The target was a DUF4864 domain-containing protein from Opitutae: MRGWVVAFLGIWLATATAGAPERAESWRLSPAETRDAVRATVAAQLQALRAGKFDAAYALAASGIRRQFTAPGFAAMLRRGYPALLEHRRFEAGLVRGDRERHAQVTFTVYDAADTAKDYRYTLVNEDGRWLIEGVVAGRAEPSRGI

The starting binder was an antibody Fv: VH: QVQLQQSDAELVKPGASVKISCKASGYNFTIGGIHWVKQKPEQGLEWIGYILQYYGIIKYNEKFKGKATLTADKSSSTAYMQLNSLTSEDSAVYFCKMGEGHYWGQGTTLTVSS VL: DIVMTQSQKFMSTSLGNRVSVTCKASQNVGEYVAWFQQKPGQSPKTLIYSSDRRFSGVPDRFTGSGSGTDFTLTINNVQSEDLAEYFCQQGEESPWTFGGGTKLEIK

This is the structural model for those sequences.
């Protein structure tokens, strides 16, 4: 049963890595710039997938995904598990949520030719200033209840 | 090592256009972005807009839509701001700067005079 | 647009004193406020970012504080080279607005 959910294949290392602080000129974008960049990354991948440009879509995947899949393997996984991302006619970005460090989430709604909506929750990570997709799960983002 | 070098001062007539350049060195400006800021004497600073070329993003302060056009050329590491339909209200010093809190260019003085 | 208000346009002080420059945001901007110093005839220079973090090469006598709507730049042991105008800027939402500035004079 190979319906694999990519959302949790980012680098889950249970250890807190005490890397060098980003003290020397390594700056994050402001919250508004981060929201813009995150939405632009997912939109670009969805546009590439609709156009059949799988190498362009793969270039927007984070290193964890790129270690798990070749570009053809990535394309095959999406065709098998996430056909709506390839077959959409339009999409809408939801709100961006992030940890104000290296991780962000956003829900995108995609629409088919009959205007049937499907939601996908994207998880992104910042690698060397680039916001890249580390996972996608069908369905809406988890509610913020309980905090 | 990071440096933003802007083009020289301009003296132009009303109704003309001008294109101000900002050459970056030591900075991947296509990912980190370039912002533009206006300063008139005795009037503080106004954010004009920014360009994040890697992401295909150009965003403007609504006040400057139609007045300013932002572009970038990755091969020359240069960002540009074009100002159109100049009036005396456009006379100011214009700065490019990196993202939040980073380095500023030296400024370009624009004088619009009959 | 988020309005950043620096209520004092001018401040005078003596060498060695402490001064505080204040900045108030019209809405919550978290910790995303930067402070700049601009000396006459020069471009601005970054002093503080993210409310309380000093930019590289800025002397320890400059400190920033605050979150939400109220922010302060504090200059301890004021030196003659601190003659400048000081601006805040919020980075939470575009347009990224600046405060009106505070000119510091040293007697």
């Amino acid at each position: 049963m190979r319906g694999w959910v990519v959302a949790f294949l980012g680098i889950w290392l249970a250890t807190a890595t005490a890397g060098a602080p980003e003290r020397a000129e390594s700056w994050r974008l402001s919250p508004a710039e981060t929201r813009d960049a995150v939405r632009a990354t997912v939109a670009a991948q969805l546009q590439a997938l609709r156009a059949g440009k799988f190498d362009a879509a793969y270039a927007l995947a984070a290193s964890g995904i790129r270690r798990q899949f070749t570009a053809p393997g990535f394309a095959a996984m999406l065709r098998r598990g996430y056909p709506a991302l390839l077959e959409h006619r339009r999409f809408e970005a939801g709100l961006v949520r992030g940890d104000r460090e290296r991780h962000a989430q956003v829900t995108f709604t995609v629409y088919d030719a009959a205007d049937t909506a499907k939601d996908y929750r994207y998880t992104l990570v910042n690698e060397d200033g680039r916001w890249l997709i580390e996972g996608v799960v069908a369905g809406r983002a988890e509610p913020s209840r309980g905090i | 090592q990071v440096q933003l070098q802007q083009s020289d001062a301009e003296l132009v007539k009303p109704g003309a256009s001008v294109k101000i350049s900002c050459k970056a060195s030591g900075y991947n400006f296509t990912i980190g972005g370039i912002h533009w800021v206006k300063q008139k004497p005795e009037q503080g600073l106004e954010w004009i807009g920014y360009i994040l070329q890697y992401y295909g993003i150009i965003k403007y302060n609504e006040k400057f839509k139609g007045k300013a056009t932002l572009t970038a050329d990755k091969s020359s590491s240069t960002a540009y701001m074009q100002l159109n339909s100049l009036t005396s209200e456009d006379s100011a010093v214009y700065f490019c700067k990196m993202g939040e809190g980073h380095y500023w260019g030296q400024g370009t003085t624009l004088t619009v005079s009959s | 647009d988020i309005v950043m208000t620096q209520s004092q346009k001018f401040m005078s002080t003596s060498l060695g004193n402490r001064v505080s420059v204040t900045c108030k945001a019209s809405q919550n901007v978290g910790e995303y406020v930067a402070w700049f110093q601009q000396k006459p005839g020069q471009s601005p220079k970054t002093l503080i970012y993210s409310s309380d973090r000093r930019f590289s090469g800025v002397p320890d006598r400059f400190t920033g504080s605050g979150s939400g709507t109220d922010f302060t730049l504090t200059i301890n042991n004021v030196q003659s080279e601190d003659l400048a105008e000081y601006f805040c800027q919020q980075g939470e939402e575009s347009p990224w607005t600046f405060g009106g500035g505070t000119k510091l004079e040293i007697k």

The site centred on a target helix carrying A32, E33, R35, D36, A37 and A40, bordered by R28–P31, R100/E101 and D128–W131. All structures and outcomes here were computed with a structural model and remain unverified by experiment. Numbering is sequential along each chain; binder residues are labelled VH or VL, and unlabelled residues are the target's.

## Candidate 1

In VL S51A/G91T/W96L, the original serine had no stable contact, the glycine grazed S30 and P31, and the tryptophan lay against A32 and E33. This variant was predicted to bind less tightly than the incumbent, the starting design. The pose shifted and VL T91 made a backbone hydrogen bond with A32, but VL L96 only brushed that residue. Lost tryptophan packing may have outweighed the gains.

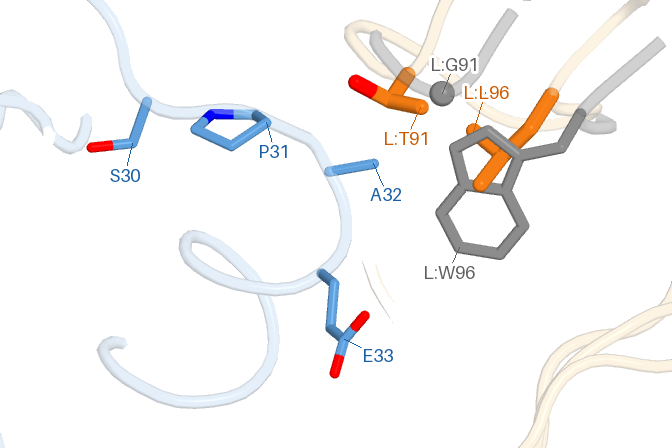
VL G91T/W96L, with old side chains gray, new ones orange and target S30, P31, A32 and E33 blue. Only one of the repeated predictions is pictured each time, with dashes for its possible hydrogen bonds; the description keeps to bonds found in a majority of the models.

## Candidate 2

VH Y55V/I57F came with VL Y32F/S56R. VH Y55 had hydrogen-bonded to the G129 and W131 backbones, VH I57 touched D36 and A40, VL Y32 contacted P31 and R100, and VL S56 grazed E25. Predicted affinity was essentially unaltered, and the incumbent stayed. In a shifted pose, VH V55 met A40, T41 and A44, while VH Y54 took over the W131 backbone bond, possibly compensating.

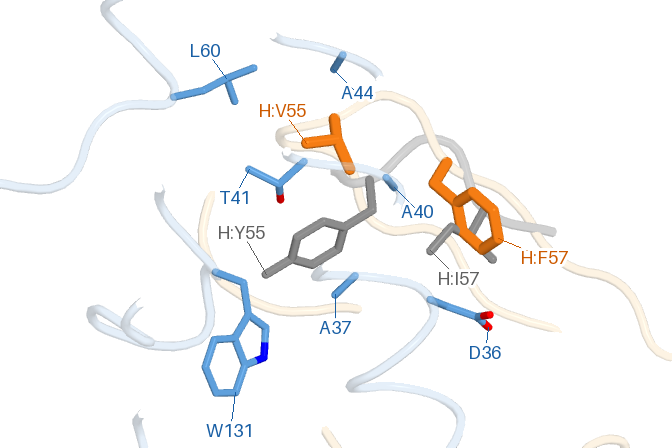
VH Y55V/I57F near target D36, A40, T41, A44 and W131.

## Candidate 3

VH Y50W replaced a tyrosine that rested on E33 and hydrogen-bonded to D36, while VL Y49R/F55P/E93T changed residues with marginal contact at most. The set was expected to lower affinity sharply. No reliable pose emerged; the bulkier tryptophan, lacking a hydroxyl for D36, was one plausible cause.

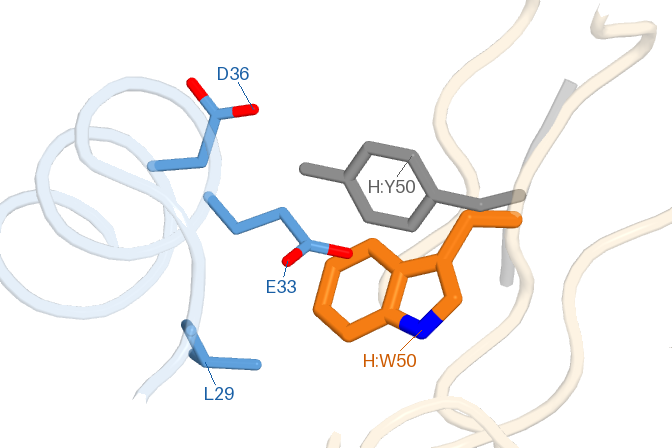
VH Y50W overlaid on the incumbent's pose, with target L29, E33 and D36.

## Candidate 4

VH N28R/E100R and VL S56G altered light contacts with R130, with W27, R28 and S30, and with E25, respectively. In the model, they seemed to hurt binding badly. The pose moved, VH R100 skimmed E33 and E101 without a salt bridge, and VH Y55 lost its G129 bond. These contacts did not explain so large a drop.

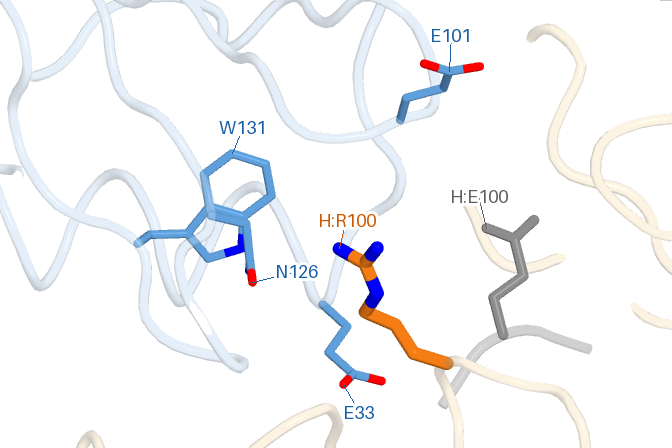
VH E100R near target E33, E101, N126 and W131, with the incumbent overlaid on the new pose.

## Candidate 5

In VL G30Y/G91T/E92A/W96G, the first position had no stable contact, the middle two grazed the S30–R35 stretch, and the tryptophan covered A32 and E33. The variant was computed to bind more strongly and became the incumbent.

The pose shifted, with VL Y30 against R28 and L29. The backbones of VL T91 and VL A92 hydrogen-bonded to that of A32, and VL A92 also bonded to R35. VL Y32 gained a bond to the L29 backbone, and VL E31 a salt bridge with R28. Candidate 1 had also introduced the threonine and removed the tryptophan, so the difference probably lay in the added tyrosine, the alanine or the room left by VL G96.

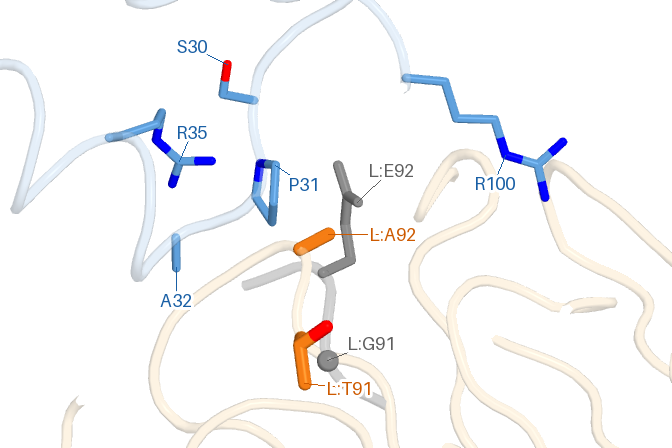
VL G91T/E92A beside target S30, P31, A32 and R35.

## Candidate 6

VH G33S/H102D accompanied VL S51A/R53T. VH G33 had grazed E33, and VL R53 paired with E101 while pressing against the like-charged R100; the others made no lasting contact. The binder ended up with about the same predicted affinity and was not kept. VH S33 hydrogen-bonded to E33 and VL T53 lost contact, perhaps shedding attraction and repulsion together.

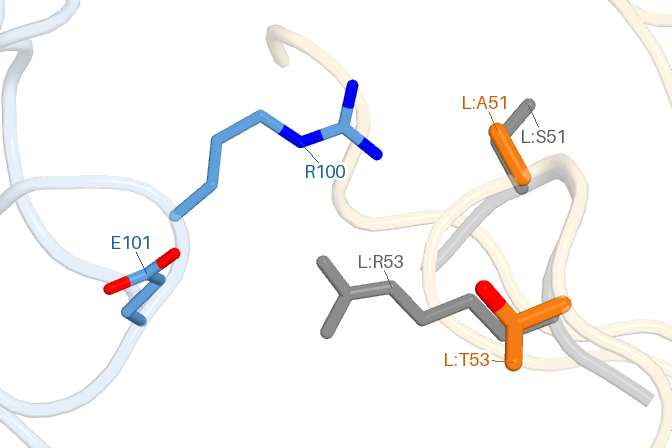
VL S51A/R53T with target R100 and E101.

## Candidate 7

The mutations were VH N28D/L52V/Y55W and VL Y30F. VH N28 had no steady partner, VH L52 touched E33, VH Y55 covered A37 and A40 while bonding to the W131 backbone, and VL Y30 met R28 and L29. This variant was predicted to bind far less tightly. It could not be placed confidently; tryptophan may have fitted the VH Y55 site poorly.

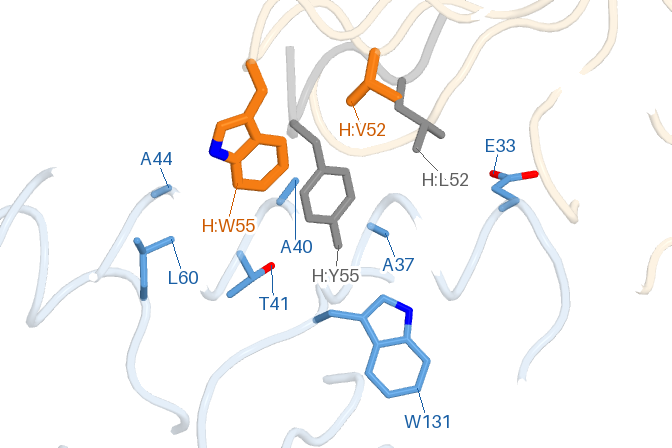
VH L52V/Y55W overlaid on the incumbent's pose, with target E33, A37, A40 and W131.

## Candidate 8

VH G33I/Y50L/Y55W and VL R53K changed the glycine beside E33, the tyrosines bonded to D36 and W131, and the arginine paired with E101. Predicted affinity was severely compromised. VH I33 settled against E33 and A37, and VH W55 against A40, T41 and A44, but VH L50 and VL K53 scarcely reached the target. The new packing apparently could not replace the lost polar contacts, and VH E100 now sat near the like-charged E33.

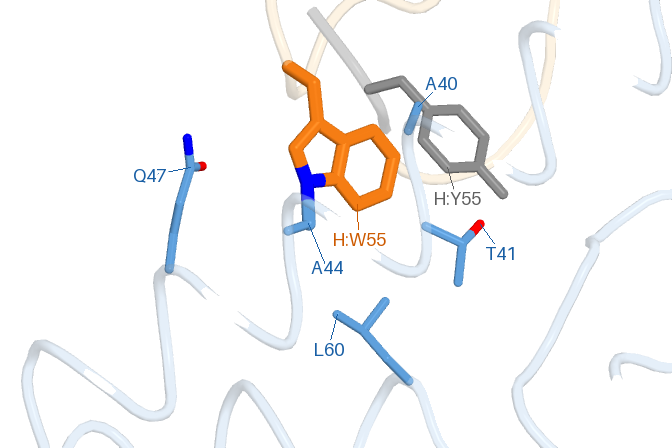
VH Y55W near target A40, T41 and A44, with the incumbent overlaid on the new pose.

## Candidate 9

VH Y54A and VL E93L/S94R replaced a ring lying on R130, a glutamate paired with R35 and a serine grazing A32. They were expected to lower affinity greatly. The ring contact and ion pair disappeared, as did the bond from VL A92 to A32. VL R94 gained a salt bridge with D36 while VH K59 lost its own, so the added charge probably brought little.

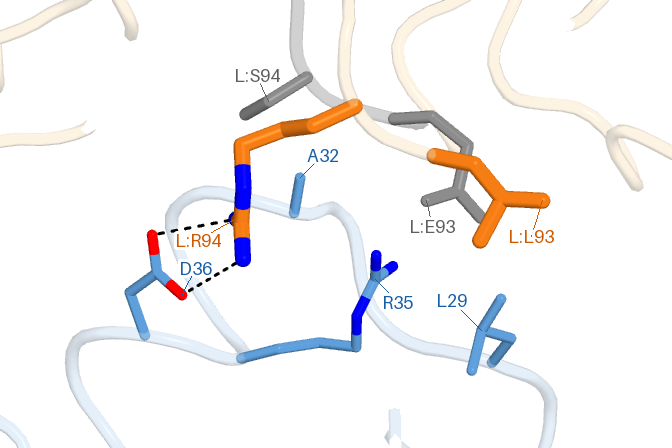
VL E93L/S94R beside target L29, A32, R35 and D36.

## Candidate 10

VH Y50T/Y55W and VL Y32V exchanged three tyrosines, hydrogen-bonded respectively to D36 and the backbones of W131 and L29. The combination seemed very damaging to modelled binding. No dependable structure resulted, though losing three hydroxyls at once offered a likely reason.

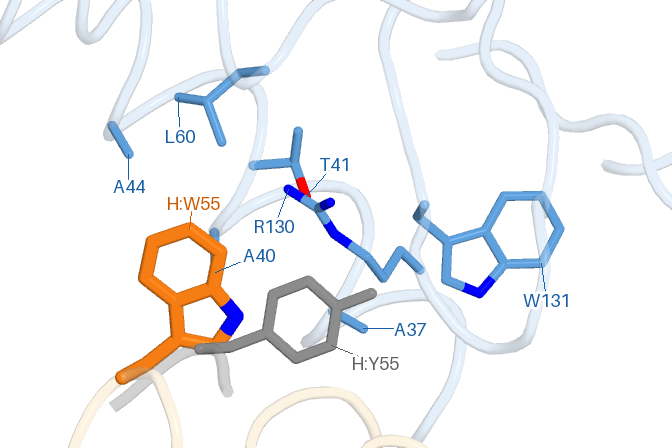
VH Y55W with target A37, A40, R130 and W131.

## Candidate 11

In VH I31S/L52K/I57L, the original residues lay against D128 and G129, against E33, and against D36 and A40, respectively. The variant was computed to bind more strongly and became the incumbent.

VH K52 kept the packing against E33 and added a salt bridge, as lysine's long, positively tipped chain allows. VH L57 preserved its predecessor's contacts, VH S31 only brushed D128–R130, and VH Y55 regained its G129 backbone bond. Charge pairing plausibly helped, but no mutation was isolated.

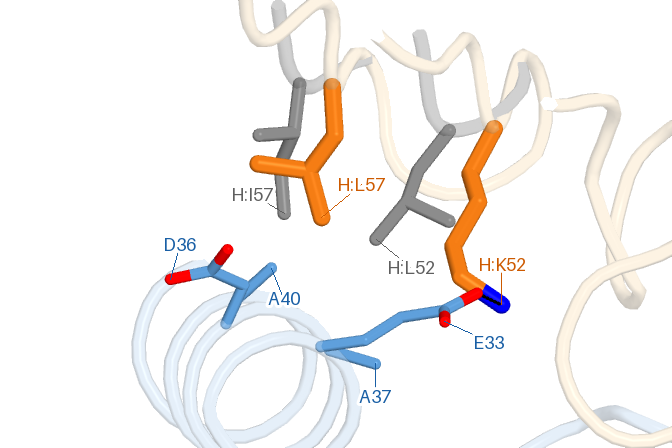
VH L52K/I57L beside target E33, D36, A37 and A40.

## Candidate 12

VH S31R/Y55F came with VL D52N/R53P. The serine had skimmed D128–R130, the tyrosine held the G129 and W131 backbones, and the VL pair formed salt bridges with R100 and E101. The binder ended up binding far worse in the model. VH R31 engaged D128, but VH F55 lay on R130 without either backbone bond, and both VL residues lost contact. The missing hydroxyl or proline's constraint on the loop could have been responsible.

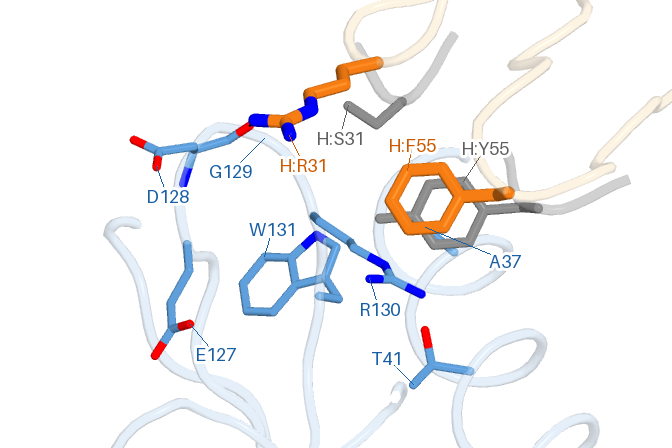
VH S31R/Y55F near target D128, G129, R130 and W131.

## Candidate 13

VH N28G/Y54D/Y55K and VL T91D changed an asparagine grazing D128 and R130, both tyrosines facing G129–W131, and the threonine bonded to A32. This variant was predicted to bind much less tightly. Its pose was uncertain, but charged side chains were probably poor substitutes for the two packed rings.

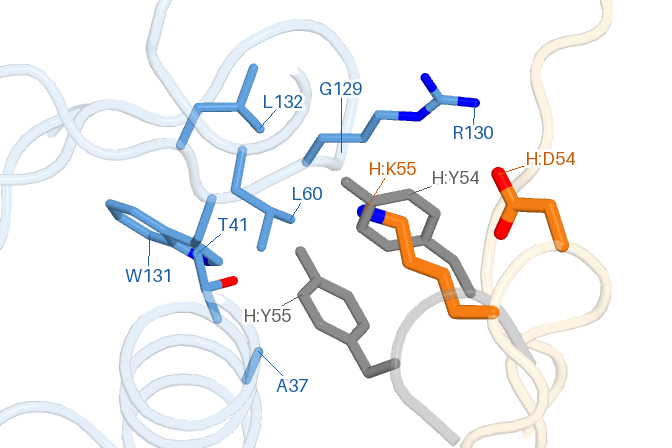
VH Y54D/Y55K overlaid on the incumbent's pose, with target A37, G129, R130 and W131.

## Candidate 14

VH K52N and VL D52S/R53N neutralized the salt-bridge partners of E33, R100 and E101. Predicted affinity was roughly unaltered, and the incumbent stayed. None of the new residues held a contact, although the VH G33 backbone gained a bond to E33. These bridges therefore looked dispensable, which cautioned against crediting lysine alone for candidate 11.

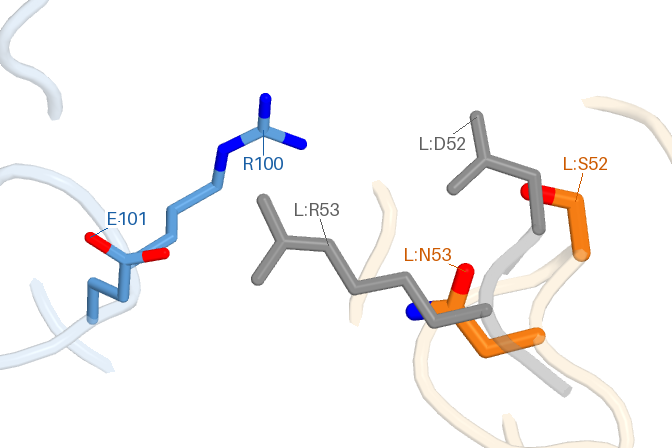
VL D52S/R53N with target R100 and E101.

## Candidate 15

VH N28Y/Y55F joined VL E31Q/R53W. VH N28 had brushed D128 and R130, VH Y55 bonded to G129 and W131, VL E31 paired with R28 and R100, and VL R53 with E101. The set was expected to lower affinity steeply, and no trustworthy pose was found. As in candidate 12, the lost hydroxyl was a suspect, here alongside the lost VL E31 charge.

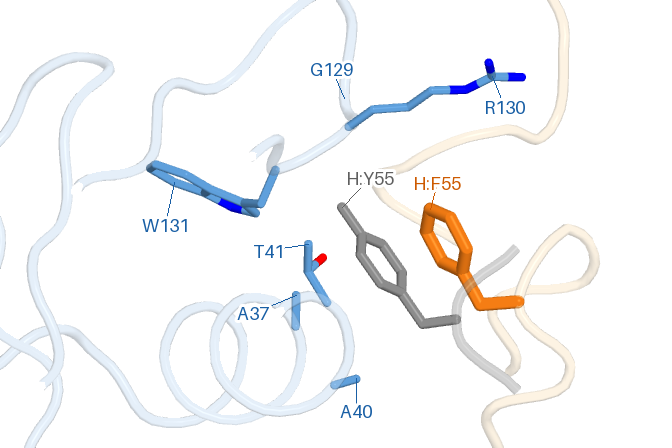
VH Y55F overlaid on the incumbent's pose, with target A37, A40, G129 and W131.

## Final design

Candidate 11 was the best overall, carrying VH I31S/L52K/I57L and VL G30Y/G91T/E92A/W96G, and was predicted to bind far better than the start: VH: QVQLQQSDAELVKPGASVKISCKASGYNFTSGGIHWVKQKPEQGLEWIGYIKQYYGLIKYNEKFKGKATLTADKSSSTAYMQLNSLTSEDSAVYFCKMGEGHYWGQGTTLTVSS VL: DIVMTQSQKFMSTSLGNRVSVTCKASQNVYEYVAWFQQKPGQSPKTLIYSSDRRFSGVPDRFTGSGSGTDFTLTINNVQSEDLAEYFCQQTAESPGTFGGGTKLEIK

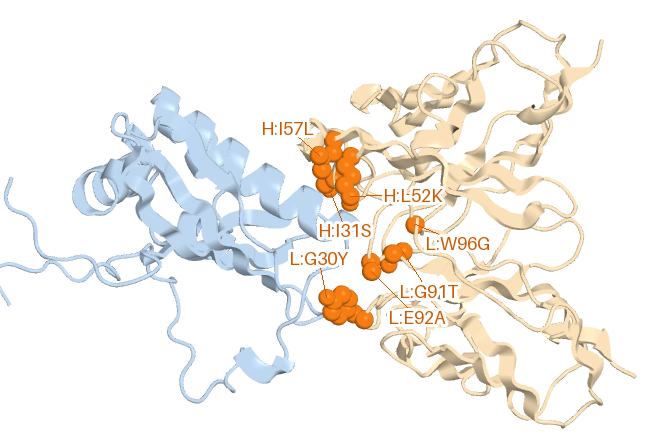
The final complex, with the target pale blue, the binder pale orange and mutated side chains as orange spheres.

## What the predictions favored

The predictions favored tyrosines at the heart of the interface: VH Y50 against E33 and D36, VH Y54 on R130, and VH Y55 over A37 and A40, bonding to the G129 and W131 backbones. Every candidate replacing one fared far worse, except the one in which VH Y55V came with a shifted pose, though all carried other mutations too. The helix's acidic residues suited polar or positive partners at VH H35, VH K52 and VH K59, with hydrophobic packing from VH L57.

On VL, the favored arrangement put tyrosines at positions 30 and 32 along L29–P31, small residues at 91 and 92 with backbones bonded to A32, glycine at 96, and glutamates at 31 and 93 facing target arginines. Salt bridges from VH K52, VL D52 and VL R53 appeared replaceable by small polar residues. The predictions argued against trading the central tyrosines for larger, charged or hydroxyl-free side chains, and against adding a charge that competes for an already paired target residue.